Mutations in a nanobody against a Hymenobacter YCII-related domain-containing protein

Target: MSLFAYLLQPAGGTLSCPEAAQAEAEILAAHFRHLQRLQVGHLLKLAGVGGQANFGMVLFEAESSAMAEAVMNADPLVSSGCMTAQCVPFQIVLQSMSTQLPNAA

Starting nanobody, numbered sequentially: QVQLVESGGGLVQPGGSLRLSCAASGSTFGILLTGWYRQAPGEQRESVASMARFGSTYYADSVKGRFTISRDNAKNTVALQMNSLKPEDTAVYYCHALSFTGGREVDYWGQGTQVTVSS

Predicted starting complex, target first:
Amino acid sequence: MSLFAYLLQPAGGTLSCPEAAQAEAEILAAHFRHLQRLQVGHLLKLAGVGGQANFGMVLFEAESSAMAEAVMNADPLVSSGCMTAQCVPFQIVLQSMSTQLPNAA
Amino acid sequence: QVQLVESGGGLVQPGGSLRLSCAASGSTFGILLTGWYRQAPGEQRESVASMARFGSTYYADSVKGRFTISRDNAKNTVALQMNSLKPEDTAVYYCHALSFTGGREVDYWGQGTQVTVSS
């Protein structure tokens, strides 16, 4: 198992989710379920959002870069075309011992 | 837990306008969809308008072109501008949020605000 990250960004510099509210809500719900499956499987290390919720980061374990890319491409935000992502190998250089992380408002 | 508080209801003559507002508080990060439902006496609650997290919207056919949903991210509020009101728009209007909480989709509702369109 190695550590990988994928970064979610709007396609072409703008969000490209479907304009129908229900379709967008379903894709985002499916994205949360995708992250939850990684979490239950003890593969997810961190998932968070930045900016005005238009940038995301998913940090997780996989057996290979090929498997890590498969996980990224299965993310409904990626597979739907709402966002683009890049999957890269990741190494933690420094990590603080923390009892709490700030929550997104 | 998400808490929703509506305001802005009232009595208005046909052709008039009202603006409803809904303030969301609590754990709002998981919100997928926010919107407005309405219920007239003896009727089922129906979806009026909604807005998803990234801005996609829905409007019921009966209100399209007359109602506009908008969001103020700085105030964490969702508003419904209701123009060209008709007696048929008379109902209790409820703010609604669909949130992904604890591994499942959960509906949250406000207390409701009365809108009455009458001569």

All structures and binding effects here came from model predictions, and experiments might show otherwise.

1. The first variant combined L32I, S56R and E105V. Binder Leu32 lay against target Ala25, Leu28, Ala29 and Phe32, Ser56 hydrogen-bonded to target Pro18 and Glu24, and Glu105 formed a salt bridge with target Arg33. The set was predicted to be very harmful, and no reliable pose emerged. Arginine may have crowded position 56, while valine could not pair with Arg33.

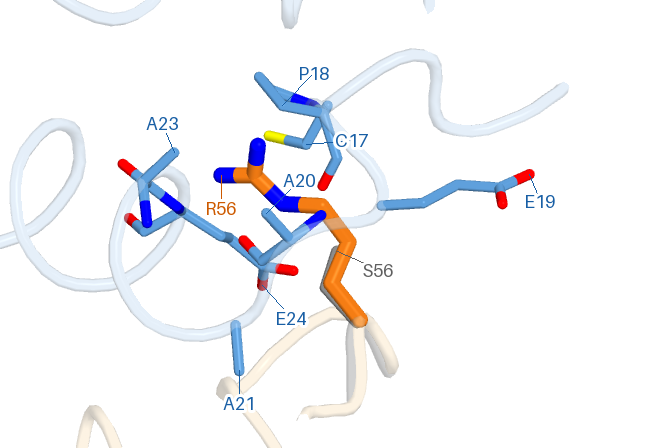
S56R laid onto the earlier pose near target Pro18 and Glu24, with the old side chain gray, the new one orange and target residues blue. The close-ups each come from a single predicted structure, whose polar contacts are dashed; some don't hold up in repeat predictions, and the text doesn't count them.

2. L32I was paired with F54N, replacing a CDR2 ring that rested on target Cys17 and Glu24. This variant was expected to be a much weaker binder and could not be placed with confidence. Asparagine was probably a poor substitute for a nonpolar surface, although its effect was not isolated.

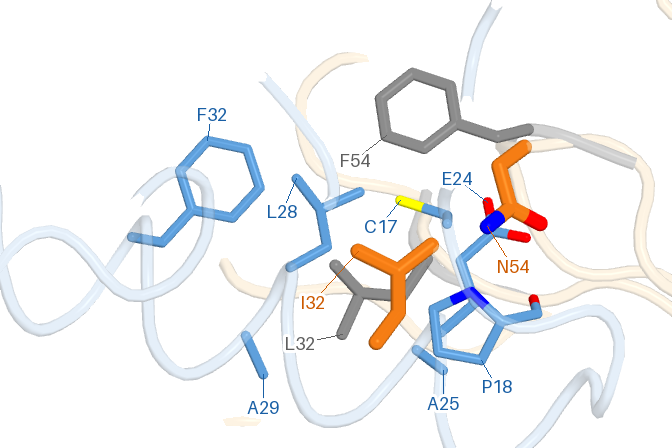
F54N and L32I laid onto the earlier pose, near target Cys17, Glu24 and Leu28.

3. L32I and F54L came with L33E, at a leucine touching target Ala21 and Ala25. The modelled interface deteriorated. Ile32 and Glu33 kept their predecessors' partners, while Leu54 lost target Cys17. A carboxylate against alanine methyl groups, with no compensating charge, was a plausible liability.

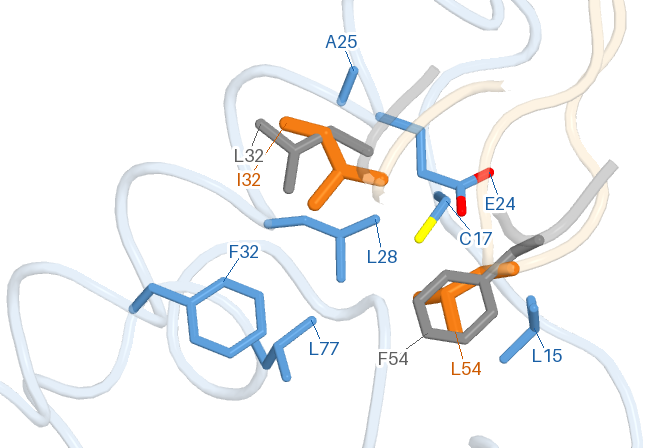
F54L and L32I beside target Cys17, Glu24, Leu28 and Phe32.

4. S56G removed the hydroxyl beside target Pro18 and Glu24, and T57L replaced a threonine that only grazed target Glu19, Ala20 and Ala21. The pair was predicted to improve binding and became the baseline. Gly56 kept the backbone hydrogen bond to Glu24, and Leu57 bonded main chain to main chain with Glu19 and Ala21. Glycine may have let the loop settle closer, outweighing the lost serine contacts.

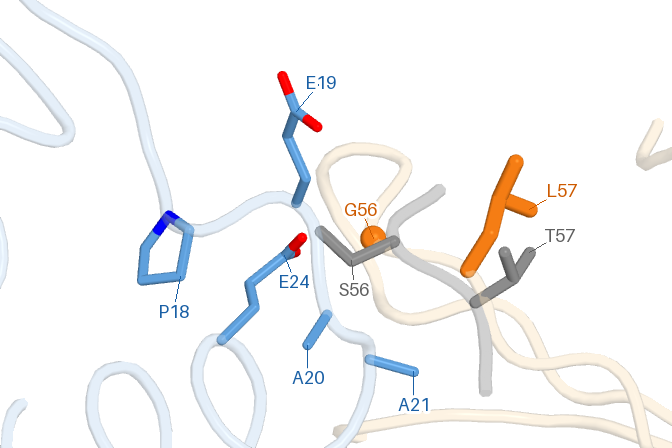
S56G and T57L beside target Glu19, Ala21 and Glu24.

5. G30F and L32F put rings at a glycine skimming target Phe32 and at the leucine against the target's helix, while L57K altered the new backbone-bonding position. Together they were expected to reduce affinity sharply, and no dependable complex resulted. The added CDR1 bulk may have held the helix away.

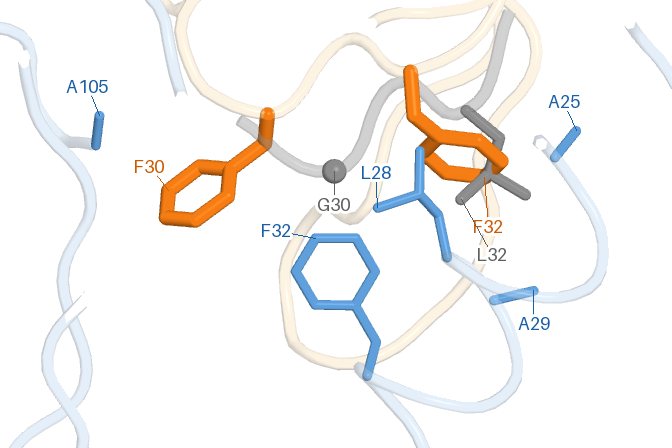
L32F and G30F near target Leu28, Ala29 and Phe32.

6. Next came G30S, F54L and F100M. Gly30 sat at the interface edge, Phe54 now reached target Cys17, Glu24, Leu28 and Leu77, and Phe100 covered target Ala29, Phe32, Arg33 and Gln36. The combination was predicted to be helpful and was carried forward. Leu54 retained Glu24 and Leu28, Met100 kept all but Gln36, and binder Glu105 regained a salt bridge to Arg33 that had lapsed. Slimmer hydrophobic side chains perhaps fitted better despite touching less.

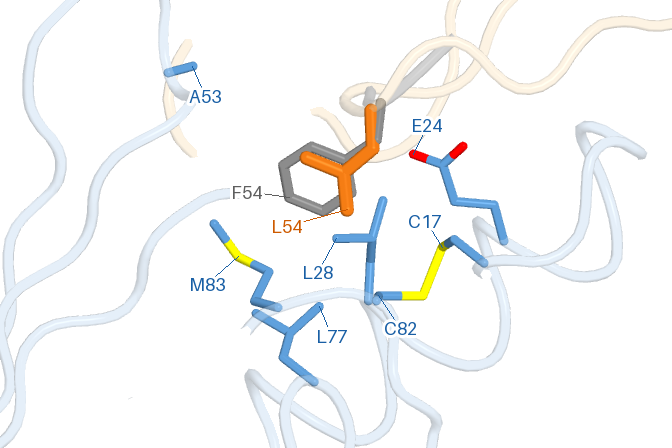
F54L amid target Cys17, Glu24, Leu28 and Leu77.

7. L32W, R53K, L57F and Y58F altered the helix-facing leucine, the residues whose backbones bonded to target Glu24 and to Glu19 and Ala21, and a tyrosine leaning on target Gln22. A much weaker binder was expected, with no trustworthy pose. Tryptophan was the likeliest problem, since an aromatic at position 32 had also accompanied the setback in variant 5.

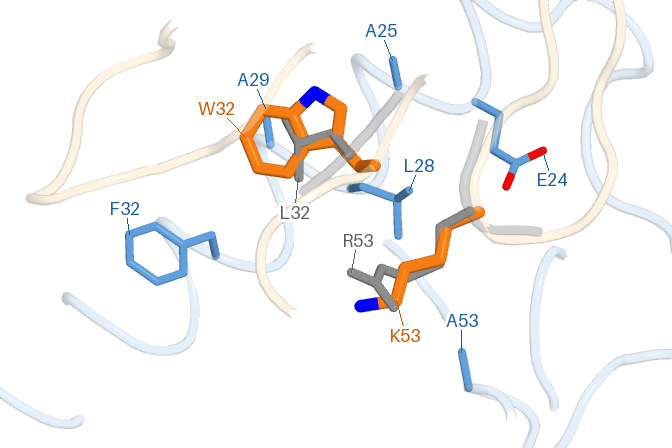
L32W and R53K near target Glu24, Leu28 and Phe32.

8. L54I, L57T and Y58I placed beta-branched residues where CDR2 met target Glu24, Leu28, Glu19, Ala21 and Gln22; G103S changed a glycine just within reach of target Gln36. These mutations were predicted to impair binding severely, leaving the pose uncertain. Branching near the main chain may have strained a loop that bound largely through its backbone.

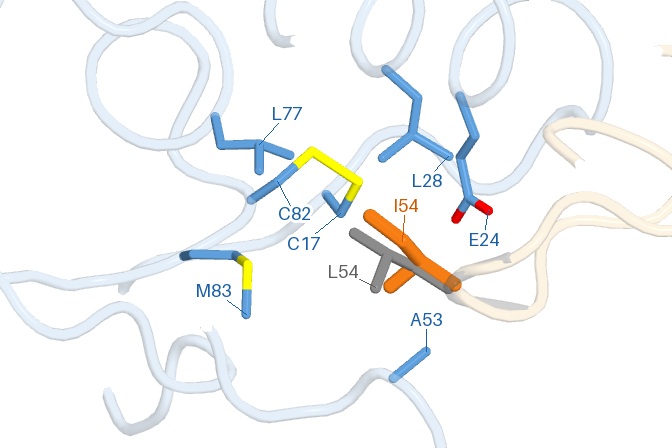
L54I among target Glu24, Leu28 and Leu77.

9. L32N, L57D and Y58D made the binder more polar opposite the target's helix, Glu19 and Gln22, and G102S changed another glycine near target Gln36. The modelled interface deteriorated. Asp57 kept its backbone bonds and Asp58 gained hydrogen bonds to the backbone of target Ala21 and Gln22. However, Asn32 touched only Leu28, and binder Glu105 lost its salt bridge, losses that probably outweighed the gain.

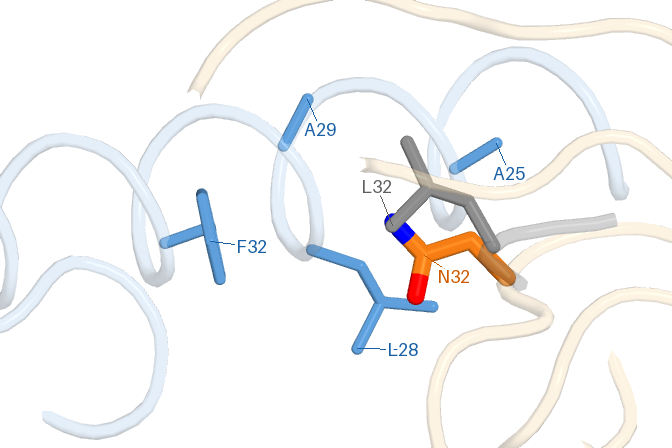
L32N facing target Ala25, Leu28, Ala29 and Phe32.

10. S30Y enlarged a serine that brushed target Phe32, and L57F replaced the leucine bonded to target Glu19 and Ala21. The pair was expected to reduce affinity. Tyr30 met Phe32 and Phe57 preserved the backbone bonds, but the binder's salt bridge to Arg33 disappeared. The extra ring contact apparently did not compensate.

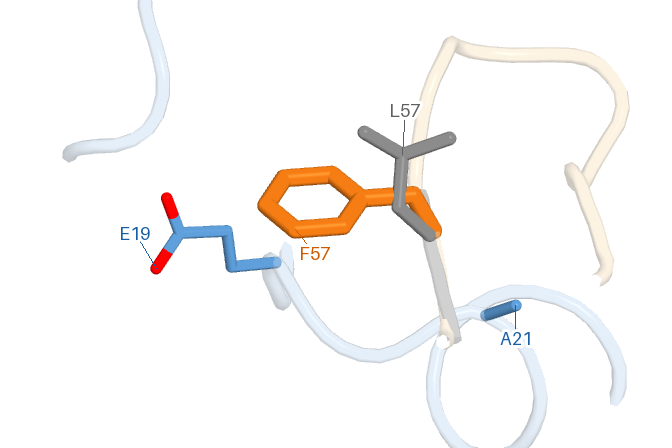
L57F beside target Glu19 and Ala21.

11. L32Y changed the leucine against target Leu28, Ala29 and Phe32, while G56S restored serine at the glycine bonded to target Glu24. This was predicted to be very harmful. Tyr32 added target Ala25 and Ser56 recovered its side-chain bond to Glu24, but binder Gly55 lost its backbone bond there. The serine may have competed with the main chain for Glu24, though the tyrosine could also have been responsible.

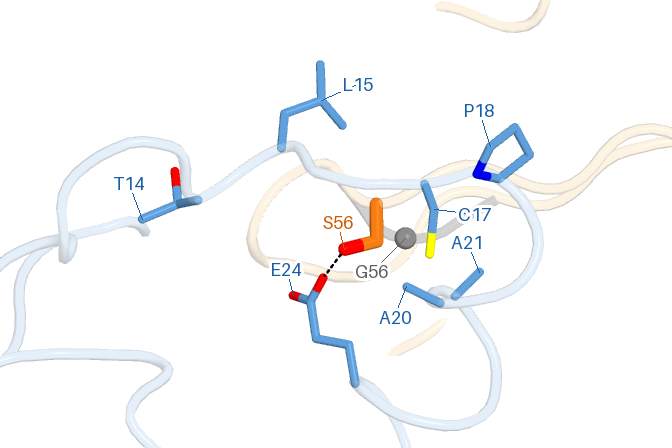
G56S near target Pro18, Ala20 and Glu24.

12. L33W, Y58L and E105Q replaced the binder's contacts with target Ala21 and Ala25, with Gln22, and with Arg33, respectively. Binding was predicted to be greatly impaired, and no convincing arrangement was found. Tryptophan may have been too large for the space by the alanines, and glutamine gave up the charge pairing.

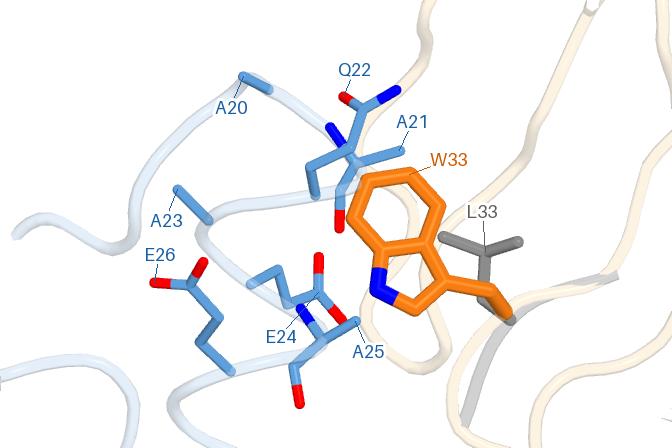
L33W laid onto the earlier pose near target Ala21 and Ala25.

13. L32I and L33M reshaped the leucines facing the target's helix, Y58D replaced the tyrosine on target Gln22, and G103N the glycine near target Gln36. Expected to be a stronger binder, this variant became the baseline. Ile32 added target Ala25, Met33 kept Ala21 and Ala25, and the Asn103 backbone bonded to target Arg33. Asp58 again bonded to the backbone of Ala21 and Gln22, plausibly capping the helix's start, where negative charge is favorable. No mutation could be credited alone, but isoleucine was evidently compatible with this site despite variants 1 to 3.

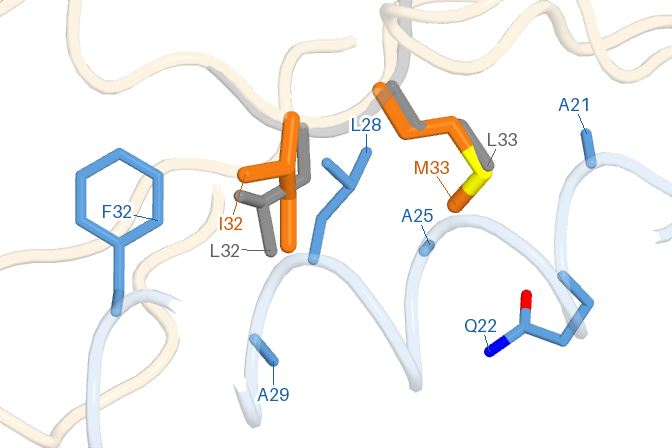
L32I and L33M against target Ala21, Ala25, Leu28 and Phe32.

14. F29W enlarged a ring touching target Ala104, and S99A changed a serine with no lasting target contact. The pair was predicted to be harmless but no advance, so the baseline stood. Trp29 met target Phe32 instead and Ala99 stayed clear of the target, suggesting an even exchange of peripheral contacts.

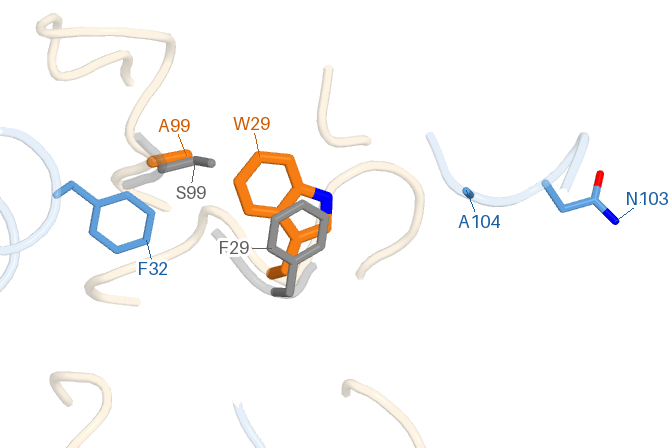
F29W and S99A with target Phe32 and Ala104.

15. S50P replaced a serine at the fringe of target Ala21, while G56L and L57M changed the residues bonded to target Glu24, Glu19 and Ala21. They were expected to reduce affinity drastically, and the pose became unreliable. Leucine probably crowded position 56, as arginine may have, and proline could have disrupted the binder's strand.

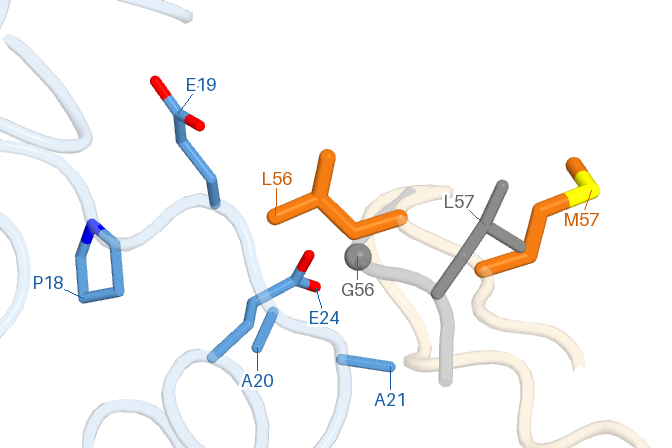
G56L and L57M near target Glu19, Ala21 and Glu24.

16. S30E charged the serine near target Phe32, I32V shortened the isoleucine against the helix, and D58N neutralized the aspartate bonded to target Ala21 and Gln22. The modelled interface deteriorated markedly. Glu30 remained marginal, Val32 lost target Ala25 and Ala29, and Asn58 lost the hydrogen bonds; binder Met100 and Asn103 also let go of Arg33. Both reach at 32 and charge at 58 seemed to matter.

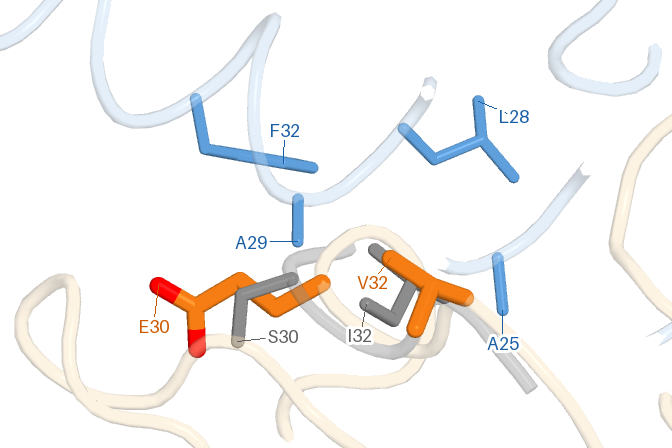
I32V and S30E with target Ala25, Leu28, Ala29 and Phe32.

17. G26Y altered a glycine without stable target contacts, R53I an arginine touching target Ala53 and backbone-bonded to Glu24, and L57T the leucine bonded to target Glu19 and Ala21. A weaker binder was expected. The backbone bonds survived, Tyr26 found no steady partner, and Ile53 traded Ala53 for target Leu28. The contacts did not explain the decline.

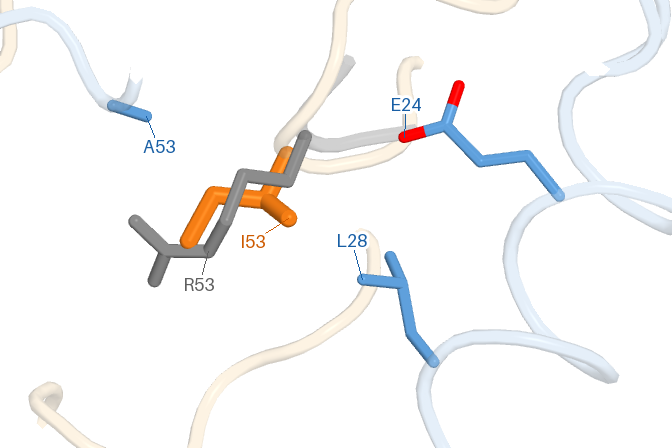
R53I near target Glu24, Leu28 and Ala53.

18. T28Q, F29H, S30V and M33V changed a threonine clear of the target and the residues by target Ala104, by Phe32, and by Ala21 and Ala25. They were predicted to be harmful. Val30 met Phe32, but Gln28 and His29 made no lasting contact, Val33 hardly reached Ala25, and binder Ile32 lost that alanine. Valine was probably too short for position 33.

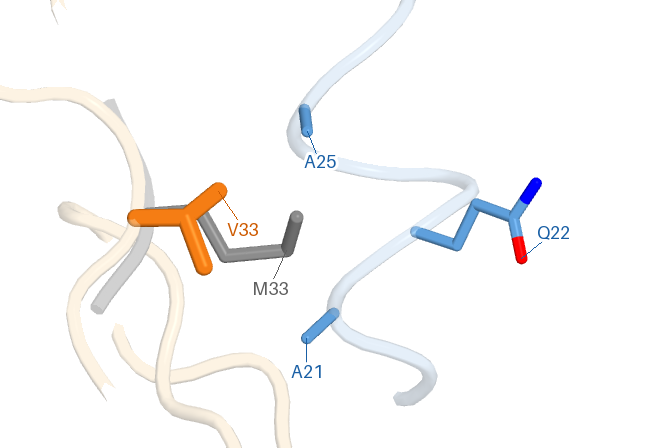
M33V facing target Ala21 and Ala25.

Variant 13 was the best overall, and was expected to be a far stronger binder than the start, with a confidently modelled interface. It carried G30S, L32I, L33M, F54L, S56G, T57L, Y58D, F100M and G103N.

Final nanobody: QVQLVESGGGLVQPGGSLRLSCAASGSTFSIIMTGWYRQAPGEQRESVASMARLGGLDYADSVKGRFTISRDNAKNTVALQMNSLKPEDTAVYYCHALSMTGNREVDYWGQGTQVTVSS

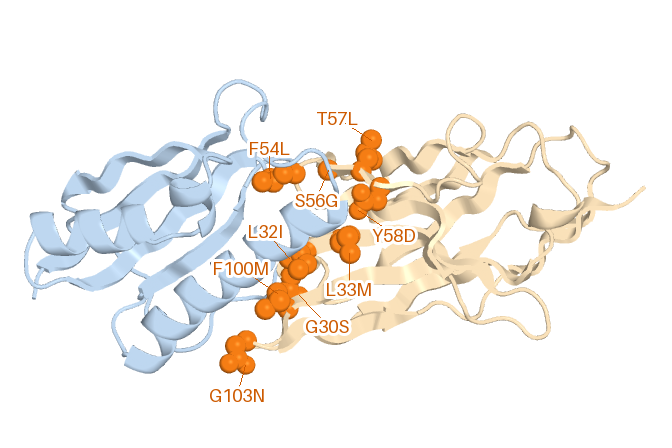
The final complex, with the target pale blue, the binder pale orange and side chains differing from the start as orange spheres.

The predictions favored medium-sized, nonaromatic hydrophobic side chains along the target's helix: binder Ile32 over Ala25, Leu28, Ala29 and Phe32, Met33 over Ala21 and Ala25, Leu54 against Glu24 and Leu28, and Met100 by Ala29, Phe32 and Arg33. They also favored a CDR2 whose backbone at positions 53 to 56 bonded to target Glu24, with glycine at 56, followed by Leu57 bonding to Glu19 and Ala21 and Asp58 at the helix's start. Target Arg33 was best met by binder Glu105 and the backbone of Asn103.

Because mutations always came in groups, the cautions remained inferences. The predictions argued against aromatic, polar or shortened side chains at binder positions 32 and 33, asparagine or isoleucine at 54, any of the side chains tried at 56, and removing the negative charge from Asp58 or Glu105.